Client: An arginine on a helix, with a phenylalanine right beside it, marks the site on my target, the chaperone protein Skp from Bacteroidales.

The target sequence is: MFKKILLAVALALPLSGMAQKFGVVDIESVFQAMPESAAMRAELEETSKKYEDEYQKLSEEVNKLFADFQTIQNDPNTPDAIKERRINEIQERQAKVEQFRNTAMQNIQRLQEQLTMPIQTKLTDAVKSVGAEGGFTFIMPNEQALLLYKGNDVVDVTPQVRAKLGLK

My starting minibinder is: SIFEERKPFSPEEKEEALKELAKFVKDPGAGEEELKEMLDLLKNDPEARKILEEASLASPQSVYFQAYRYLRKLKKQ

The two are predicted to dock like this:
């Protein structure tokens, strides 16, 4: 009687103690569905438009300097030193427009990083909560570059992460 | 647009940019001979090509201006 009970208990324990639970999540789809992501895109678009408007204004100012110079470029009555000063002014103004463009691109990249970080943290924390609550060993991004194969027992936790974040 | 990635112009794109800038000149007849000289620079002078490639990353107007500056520098020598 004890030998049969011990054998039945021994056969049950491996099934309970050896089952591991693995998950995948579509990080990109969840990120894009978060309302904070829509707010981020709106802020980046608004800021980018402000930079675009200023860049257009600065470019138009350079174009005017160039057009004004073209009226004197072939004038034999304009001293060469005056032509040279105008050429240098145009060159300096063009360099400043390009410097503004580079600064604007750098500032937009920095703004995107600043706005993305708290959203990524919130998303990651939701994944951790789902993982802990569901008894998962790990959850991986569902990305082909990182995950060449997944078996039929791998759980897609995207819906649970969406629910944790209050998304559909 | 300020945020689009820039590519150097092809030789045909540089020629088109210079033609568009010639239309911007208030004295249309004055720019045609300089336009021809600028186009010849693109064909025959590796230093001019490098300068004009860098200018084309900024704007079409920059291409015309840098070609003009380079021609003016050569004429002083």
């Amino acid at each position: 009687m004890f030998k049969k009970i011990l054998l039945a208990v021994a056969l049950a324990l491996p099934l309970s103690g050896m089952a591991q639970k693995f998950g995948v999540v579509d990080i990109e789809s969840v990120f894009q569905a978060m309302p904070e992501s829509a707010a981020m895109r709106a802020e980046l678009e608004e800021t980018s438009k402000k930079y675009e408007d200023e860049y257009q204004k600065l470019s138009e100012e350079v174009n005017k300097l160039f057009a004004d110079f073209q009226t004197i470029q072939n004038d034999p009555n304009t001293p060469d030193a005056i032509k040279e000063r105008r050429i240098n002014e145009i060159q300096e103004r063009q360099a400043k427009v390009e410097q503004f463009r580079n600064t604007a691109m750098q500032n937009i990249q920095r703004l995107q990083e600043q706005l993305t970080m708290p959203i990524q943290t919130k998303l990651t924390d939701a994944v951790k909560s789902v993982g802990a609550e569901g008894g998962f060993t790990f959850i991986m991004p569902n990305e082909q570059a990182l995950l060449l194969y997944k078996g039929n027992d791998v759980v897609d936790v995207t819906p649970q992460v969406r629910a944790k974040l209050g998304l559909k | 647009s300020i945020f689009e990635e820039r590519k150097p112009f092809s030789p045909e794109e540089k020629e088109e940019a210079l033609k568009e800038l010639a239309k911007f000149v208030k004295d249309p007849g004055a720019g045609e001979e300089e336009l021809k000289e600028m186009l010849d620079l693109l064909k025959n002078d590796p230093e001019a090509r490098k300068i004009l490639e860098e200018a084309s990353l900024a704007s079409p107007q920059s291409v015309y201006f840098q070609a003009y500056r380079y021609l003016r520098k050569l004429k002083k020598q």

Consultant: That arginine is the target's Arg101. All structures and outcomes here come from computation, and none from experiment. The starting design has no reliably predicted position on Skp.

Client: The first round swaps two binder residues, E33K+R72F. What happens?

Consultant: The calculation is indifferent. The binder still cannot be placed with confidence, so there are no contacts to interpret, and we keep the starting sequence.

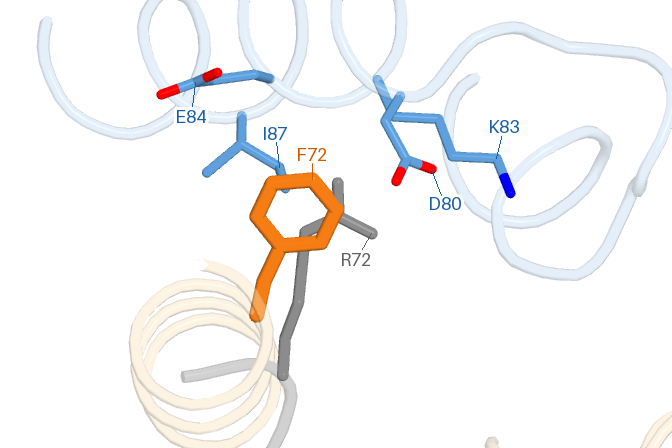
R72F near target Asp80, Lys83, Glu84 and Ile87, with the old side chain gray, the new one orange and target residues blue, as in all the close-ups. Dashes in these pictures mark polar contacts in a single prediction; the text goes by what most predictions agree on, which may be fewer bonds.

Client: What about K14I, in the binder's first helix?

Consultant: It is strongly favored by the calculation and becomes the working design. The binder now has a defined pose, yet Ile14 makes no consistent contact with Skp, so contacts don't explain the gain. Replacing a charged lysine with a hydrophobic side chain may stabilize the binder's own fold.

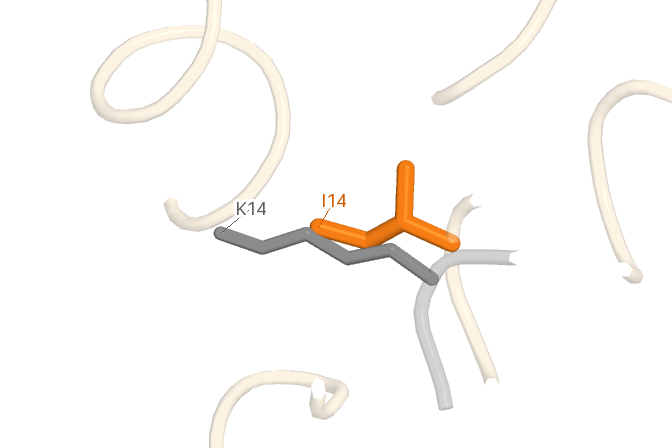
K14I, with no target residue close enough to be drawn.

Client: And Q66D, in the fourth helix?

Consultant: The calculation heavily disfavors it. The binder's Gln66 hydrogen-bonds to target Gln91, whereas Asp66 has no lasting partner, perhaps because it is shorter and cannot donate a hydrogen bond. Binder Phe3 also loses target Tyr51 and Ala104, and new contacts elsewhere don't compensate. Gln66 stays.

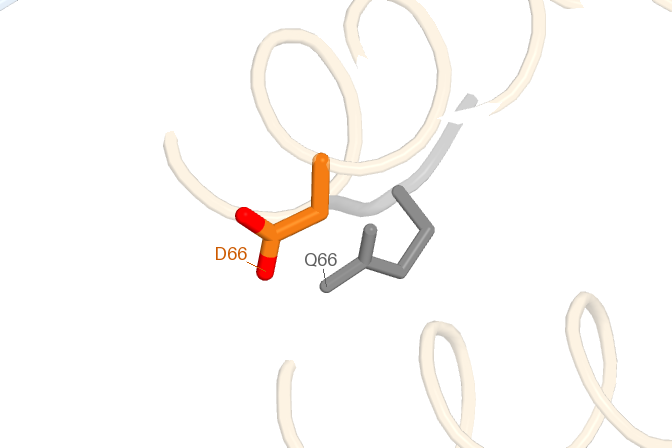
Q66D, with the old binder laid onto the new pose and no target residue near enough to be drawn.

Client: How does F3P+F24Y fare?

Consultant: It is strongly disfavored, and the binder can no longer be placed reliably. Phe3, in the binder's opening loop, nestles against target Ser48, Tyr51, Ala104, Met105 and Ile108, while Phe24 only grazes target Gln70. Losing the ring from that largely hydrophobic patch is the likelier cause, though this pair doesn't separate the swaps.

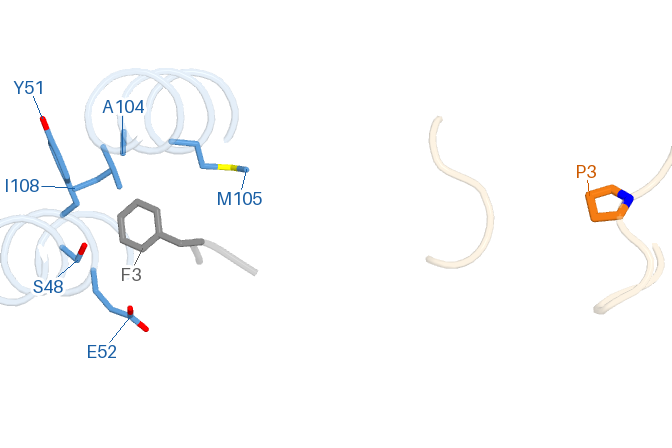
F3P, with the variant laid onto the earlier design's pose beside target Ser48, Tyr51, Glu52, Ala104, Met105 and Ile108.

Client: Next is K26H, in the loop after the first helix.

Consultant: The calculation sees little difference. Both side chains rest against target Thr71, and His26 adds a backbone-to-backbone hydrogen bond with target Gln70 for no evident gain. The positive charge seems dispensable, but the working design keeps Lys26.

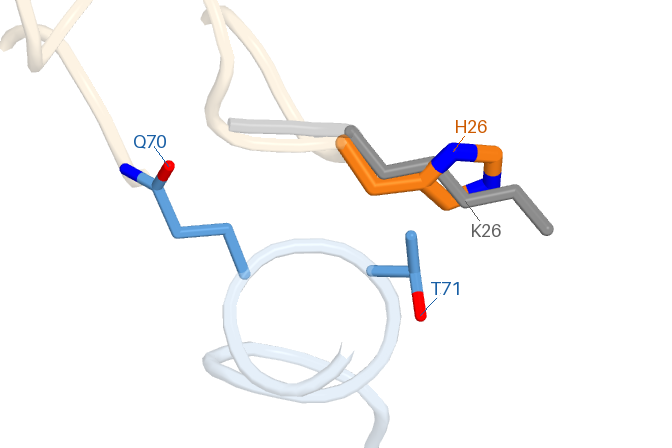
K26H beside target Gln70 and Thr71.

Client: What does F65L do?

Consultant: It is disfavored by a wide margin. Phe65, on the binder's fourth helix, lies against target Phe66, Ile87, Ile90 and Gln91. Leucine keeps the hydrophobic partners and adds Phe69, but loses Gln91, and binder contacts with target Gln70, Thr71 and Asn74 disappear. I infer that the broad, flat ring seats the binder in a way leucine cannot, so we retain it.

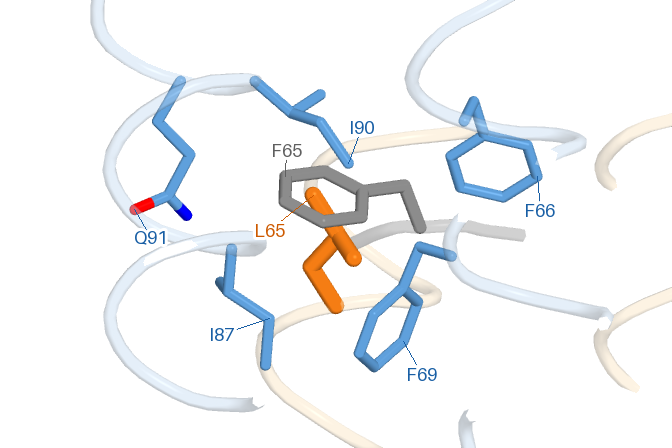
F65L among target Phe66, Phe69, Ile87, Ile90 and Gln91.

Client: And I2V+A30M?

Consultant: The calculation strongly disfavors the pair, and no dependable pose remains. Binder Ile2 touches target Tyr51, Tyr55 and Arg101, with a backbone hydrogen bond to that arginine. Ala30, in the second helix, sits against target Asn74. Valine may underfill its space or methionine may crowd its own; either could be responsible.

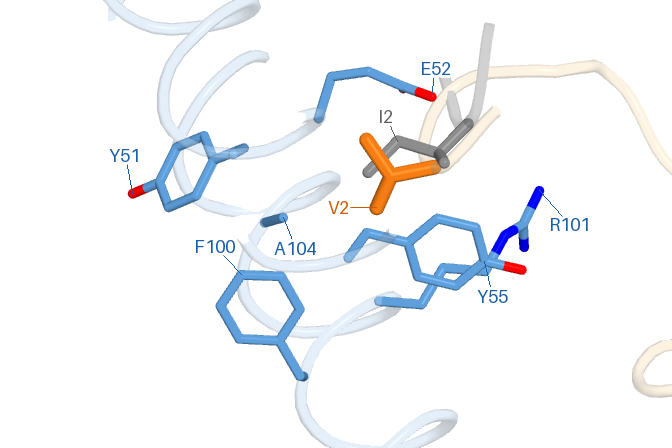
I2V near target Tyr51, Glu52, Tyr55, Phe100, Arg101 and Ala104.

Client: What comes of R6P+R72F?

Consultant: This pair is heavily disfavored. Binder Arg6 forms a salt bridge with target Glu98 and leans on Arg101 despite their like charges; proline holds no stable contact. The backbone bonds from binder Ile2 and Glu4 to Arg101 also vanish. In the fourth helix, Phe72 keeps contact with target Ile87 and Glu84 but gives up the arginine's salt bridges to Asp80 and Glu84. Both regions change, so this round cannot apportion the blame.

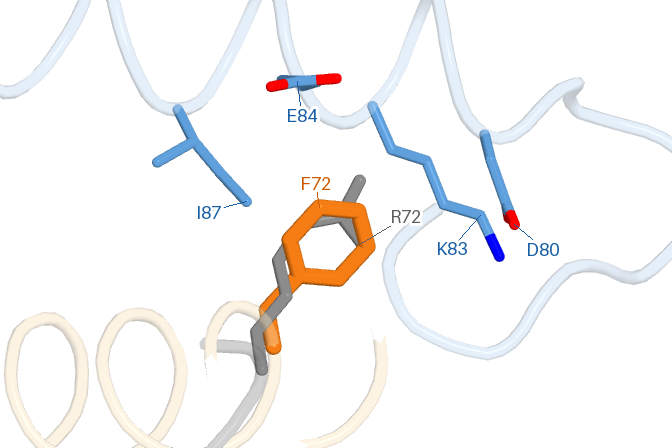
R72F beside target Asp80, Lys83, Glu84 and Ile87.

Client: How about F3M+E4R, both in the opening loop?

Consultant: The calculation comes down strongly against it. Of the patch that Phe3 covers, Met3 only brushes target Ile108. Arg4 preserves the backbone hydrogen bond to target Arg101, though it puts a positive charge near that arginine. The lost packing suggests that a flexible chain is a poor substitute for the ring, but Arg4 may contribute.

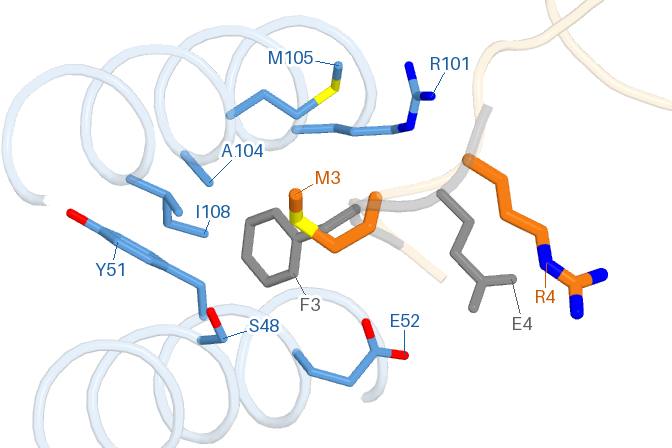
F3M+E4R near target Ser48, Tyr51, Glu52, Arg101, Ala104, Met105 and Ile108.

Client: What happens with I2A?

Consultant: It is disfavored by the calculation, plainly but not drastically. Ala2 keeps target Tyr55 and the backbone bond to Arg101, while losing the packing against Tyr51 and Arg101. Side-chain bulk appears to matter here. Since alanine is smaller than valine yet keeps a pose, A30M may have contributed to the earlier pair's larger setback.

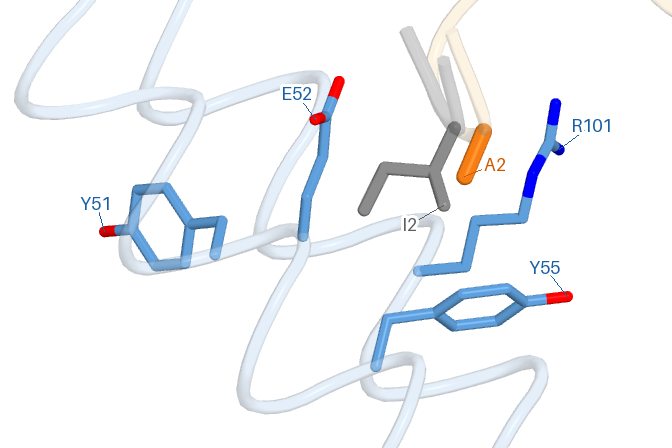
I2A beside target Tyr51, Glu52, Tyr55 and Arg101.

Client: And D27P+E34K?

Consultant: That is strongly disfavored. Binder Glu34, in the second helix, hydrogen-bonds to target Gln73 and Asn74, which Lys34 merely skims. In the preceding loop, Pro27 loses the aspartate's faint touch on Asn74. The pose shifts, and binder Ile2 loses target Tyr51, Tyr55 and Arg101. The lost hydrogen bonds, a stiffened loop or both could explain it.

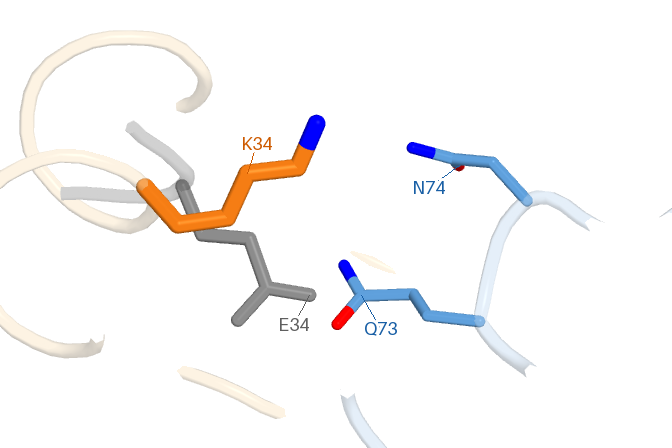
E34K near target Gln73 and Asn74, with the old binder laid onto the new pose.

Client: What about F24D, in the first helix?

Consultant: It is neutral in the calculation. Either residue makes only glancing contact with target Gln70, and although binder Ile2 loses target Tyr51, the outcome hardly moves. This position seems not to need a ring. The working design still carries only K14I.

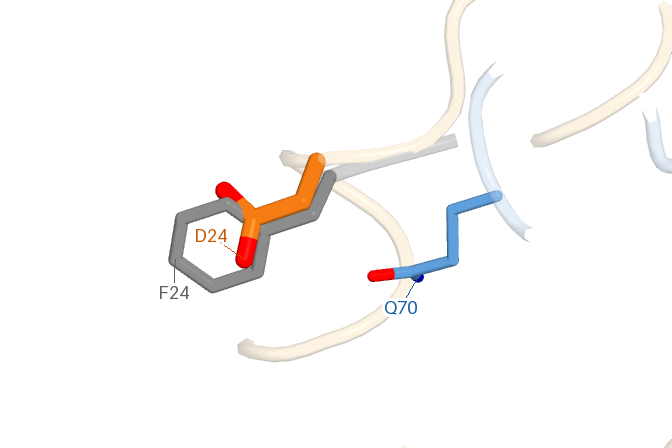
F24D beside target Gln70.

Client: How does K76Q do, at the end of the fourth helix?

Consultant: The result is essentially level, so Lys76 stays. Its salt bridges with target Asp80 and Glu84 fade to light contact with glutamine, while binder Val25 gains target Gln73 and binder Tyr64 gains Gln70. Those gains may offset the loss, or the salt bridges may be worth little, as is common near water.

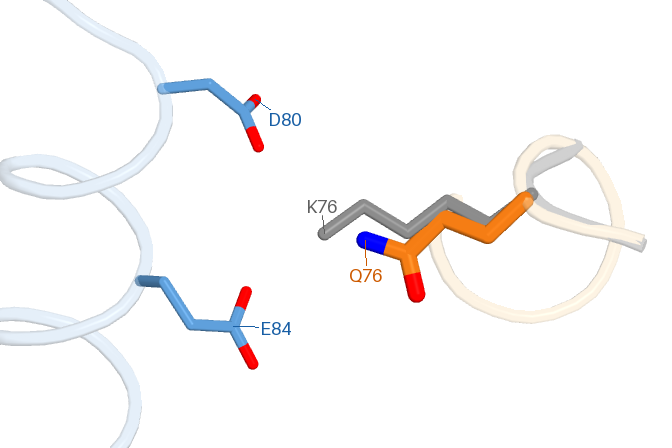
K76Q beside target Asp80 and Glu84.

Client: And F24E+S62Y?

Consultant: The calculation favors this pair, and it becomes the working design. Glu24 still only grazes target Gln70. In the fourth helix, Ser62 scarcely reaches target Phe66 and Gln94, whereas Tyr62 lies against both and hydrogen-bonds to Gln91. Binder Ile2 also gains target Phe100. Tyrosine, with a ring for packing and a polar tip, is the probable source of the benefit, though it is not tried alone.

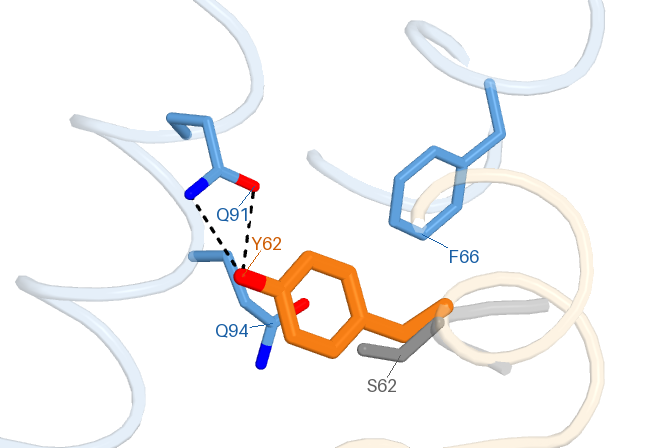
S62Y among target Phe66, Gln91 and Gln94.

Client: What does E33K+R72F do on this background?

Consultant: It is neither favored nor disfavored, and is not adopted. Binder position 33 has no persistent target contact with either charge. Phe72 replaces the salt bridges with packing against target Asp80, Lys83 and Glu84, and keeps Ile87, apparently an even trade. That points toward R6P as the trouble in the earlier pair, although the background differs.

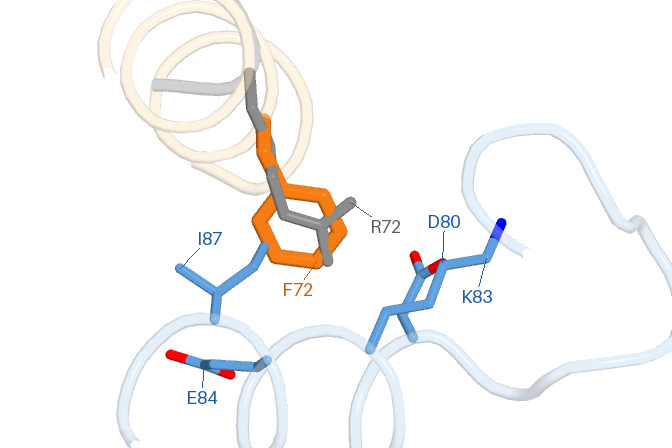
R72F against target Asp80, Lys83, Glu84 and Ile87.

Client: And E34T+R72F?

Consultant: The calculation registers no real change, so the working design stands. Thr34 keeps the hydrogen bond to target Asn74 but loses Gln73, which binder Tyr64 now touches. Phe72 packs as in the previous round. A negative charge at position 34 therefore seems unnecessary, at least alongside Phe72.

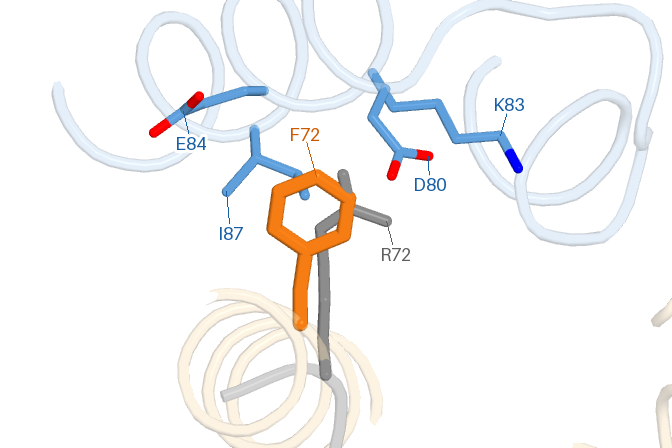
R72F next to target Asp80, Lys83, Glu84 and Ile87.

Client: Which design comes out best overall?

Consultant: The one carrying K14I+F24E+S62Y. The calculation favors it strongly over the start, and its predicted interface is confident, though real binding is unknown.

Its sequence is: SIFEERKPFSPEEIEEALKELAKEVKDPGAGEEELKEMLDLLKNDPEARKILEEASLASPQYVYFQAYRYLRKLKKQ

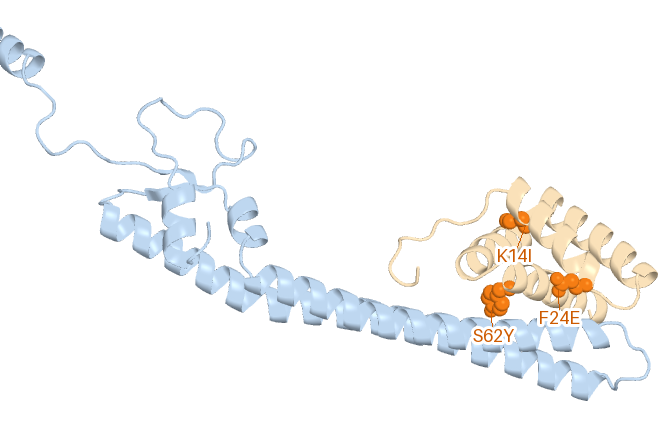
The whole final complex, with the target pale blue, the binder pale orange and the side chains that differ from the start as orange spheres.

Client: So what does this target want from a binder?

Consultant: The predictions favor two main anchors. In the binder's opening loop, they prefer a bulky hydrophobic residue at position 2 against target Tyr51 and Tyr55, and an aromatic ring at position 3 over Ala104, Met105 and Ile108. The loop's backbone hydrogen-bonds to target Arg101, and binder Arg6 pairs with target Glu98.

On the binder's fourth helix, they favor Phe65 against target Phe66, Ile87 and Ile90, with Gln66 and probably Tyr62 hydrogen-bonding to target Gln91. Away from the interface, isoleucine is much preferred to lysine at binder position 14. Binder positions 24, 26, 33, 72 and 76 look tolerant, and position 34 accepts glutamate or threonine, both of which bond to target Asn74.

The predictions argue against shrinking Ile2, removing the ring at 3 or 65, or putting aspartate at 66. They also suggest caution with proline in the contacting loops, methionine at 30 and lysine at 34, though those appear only in paired swaps.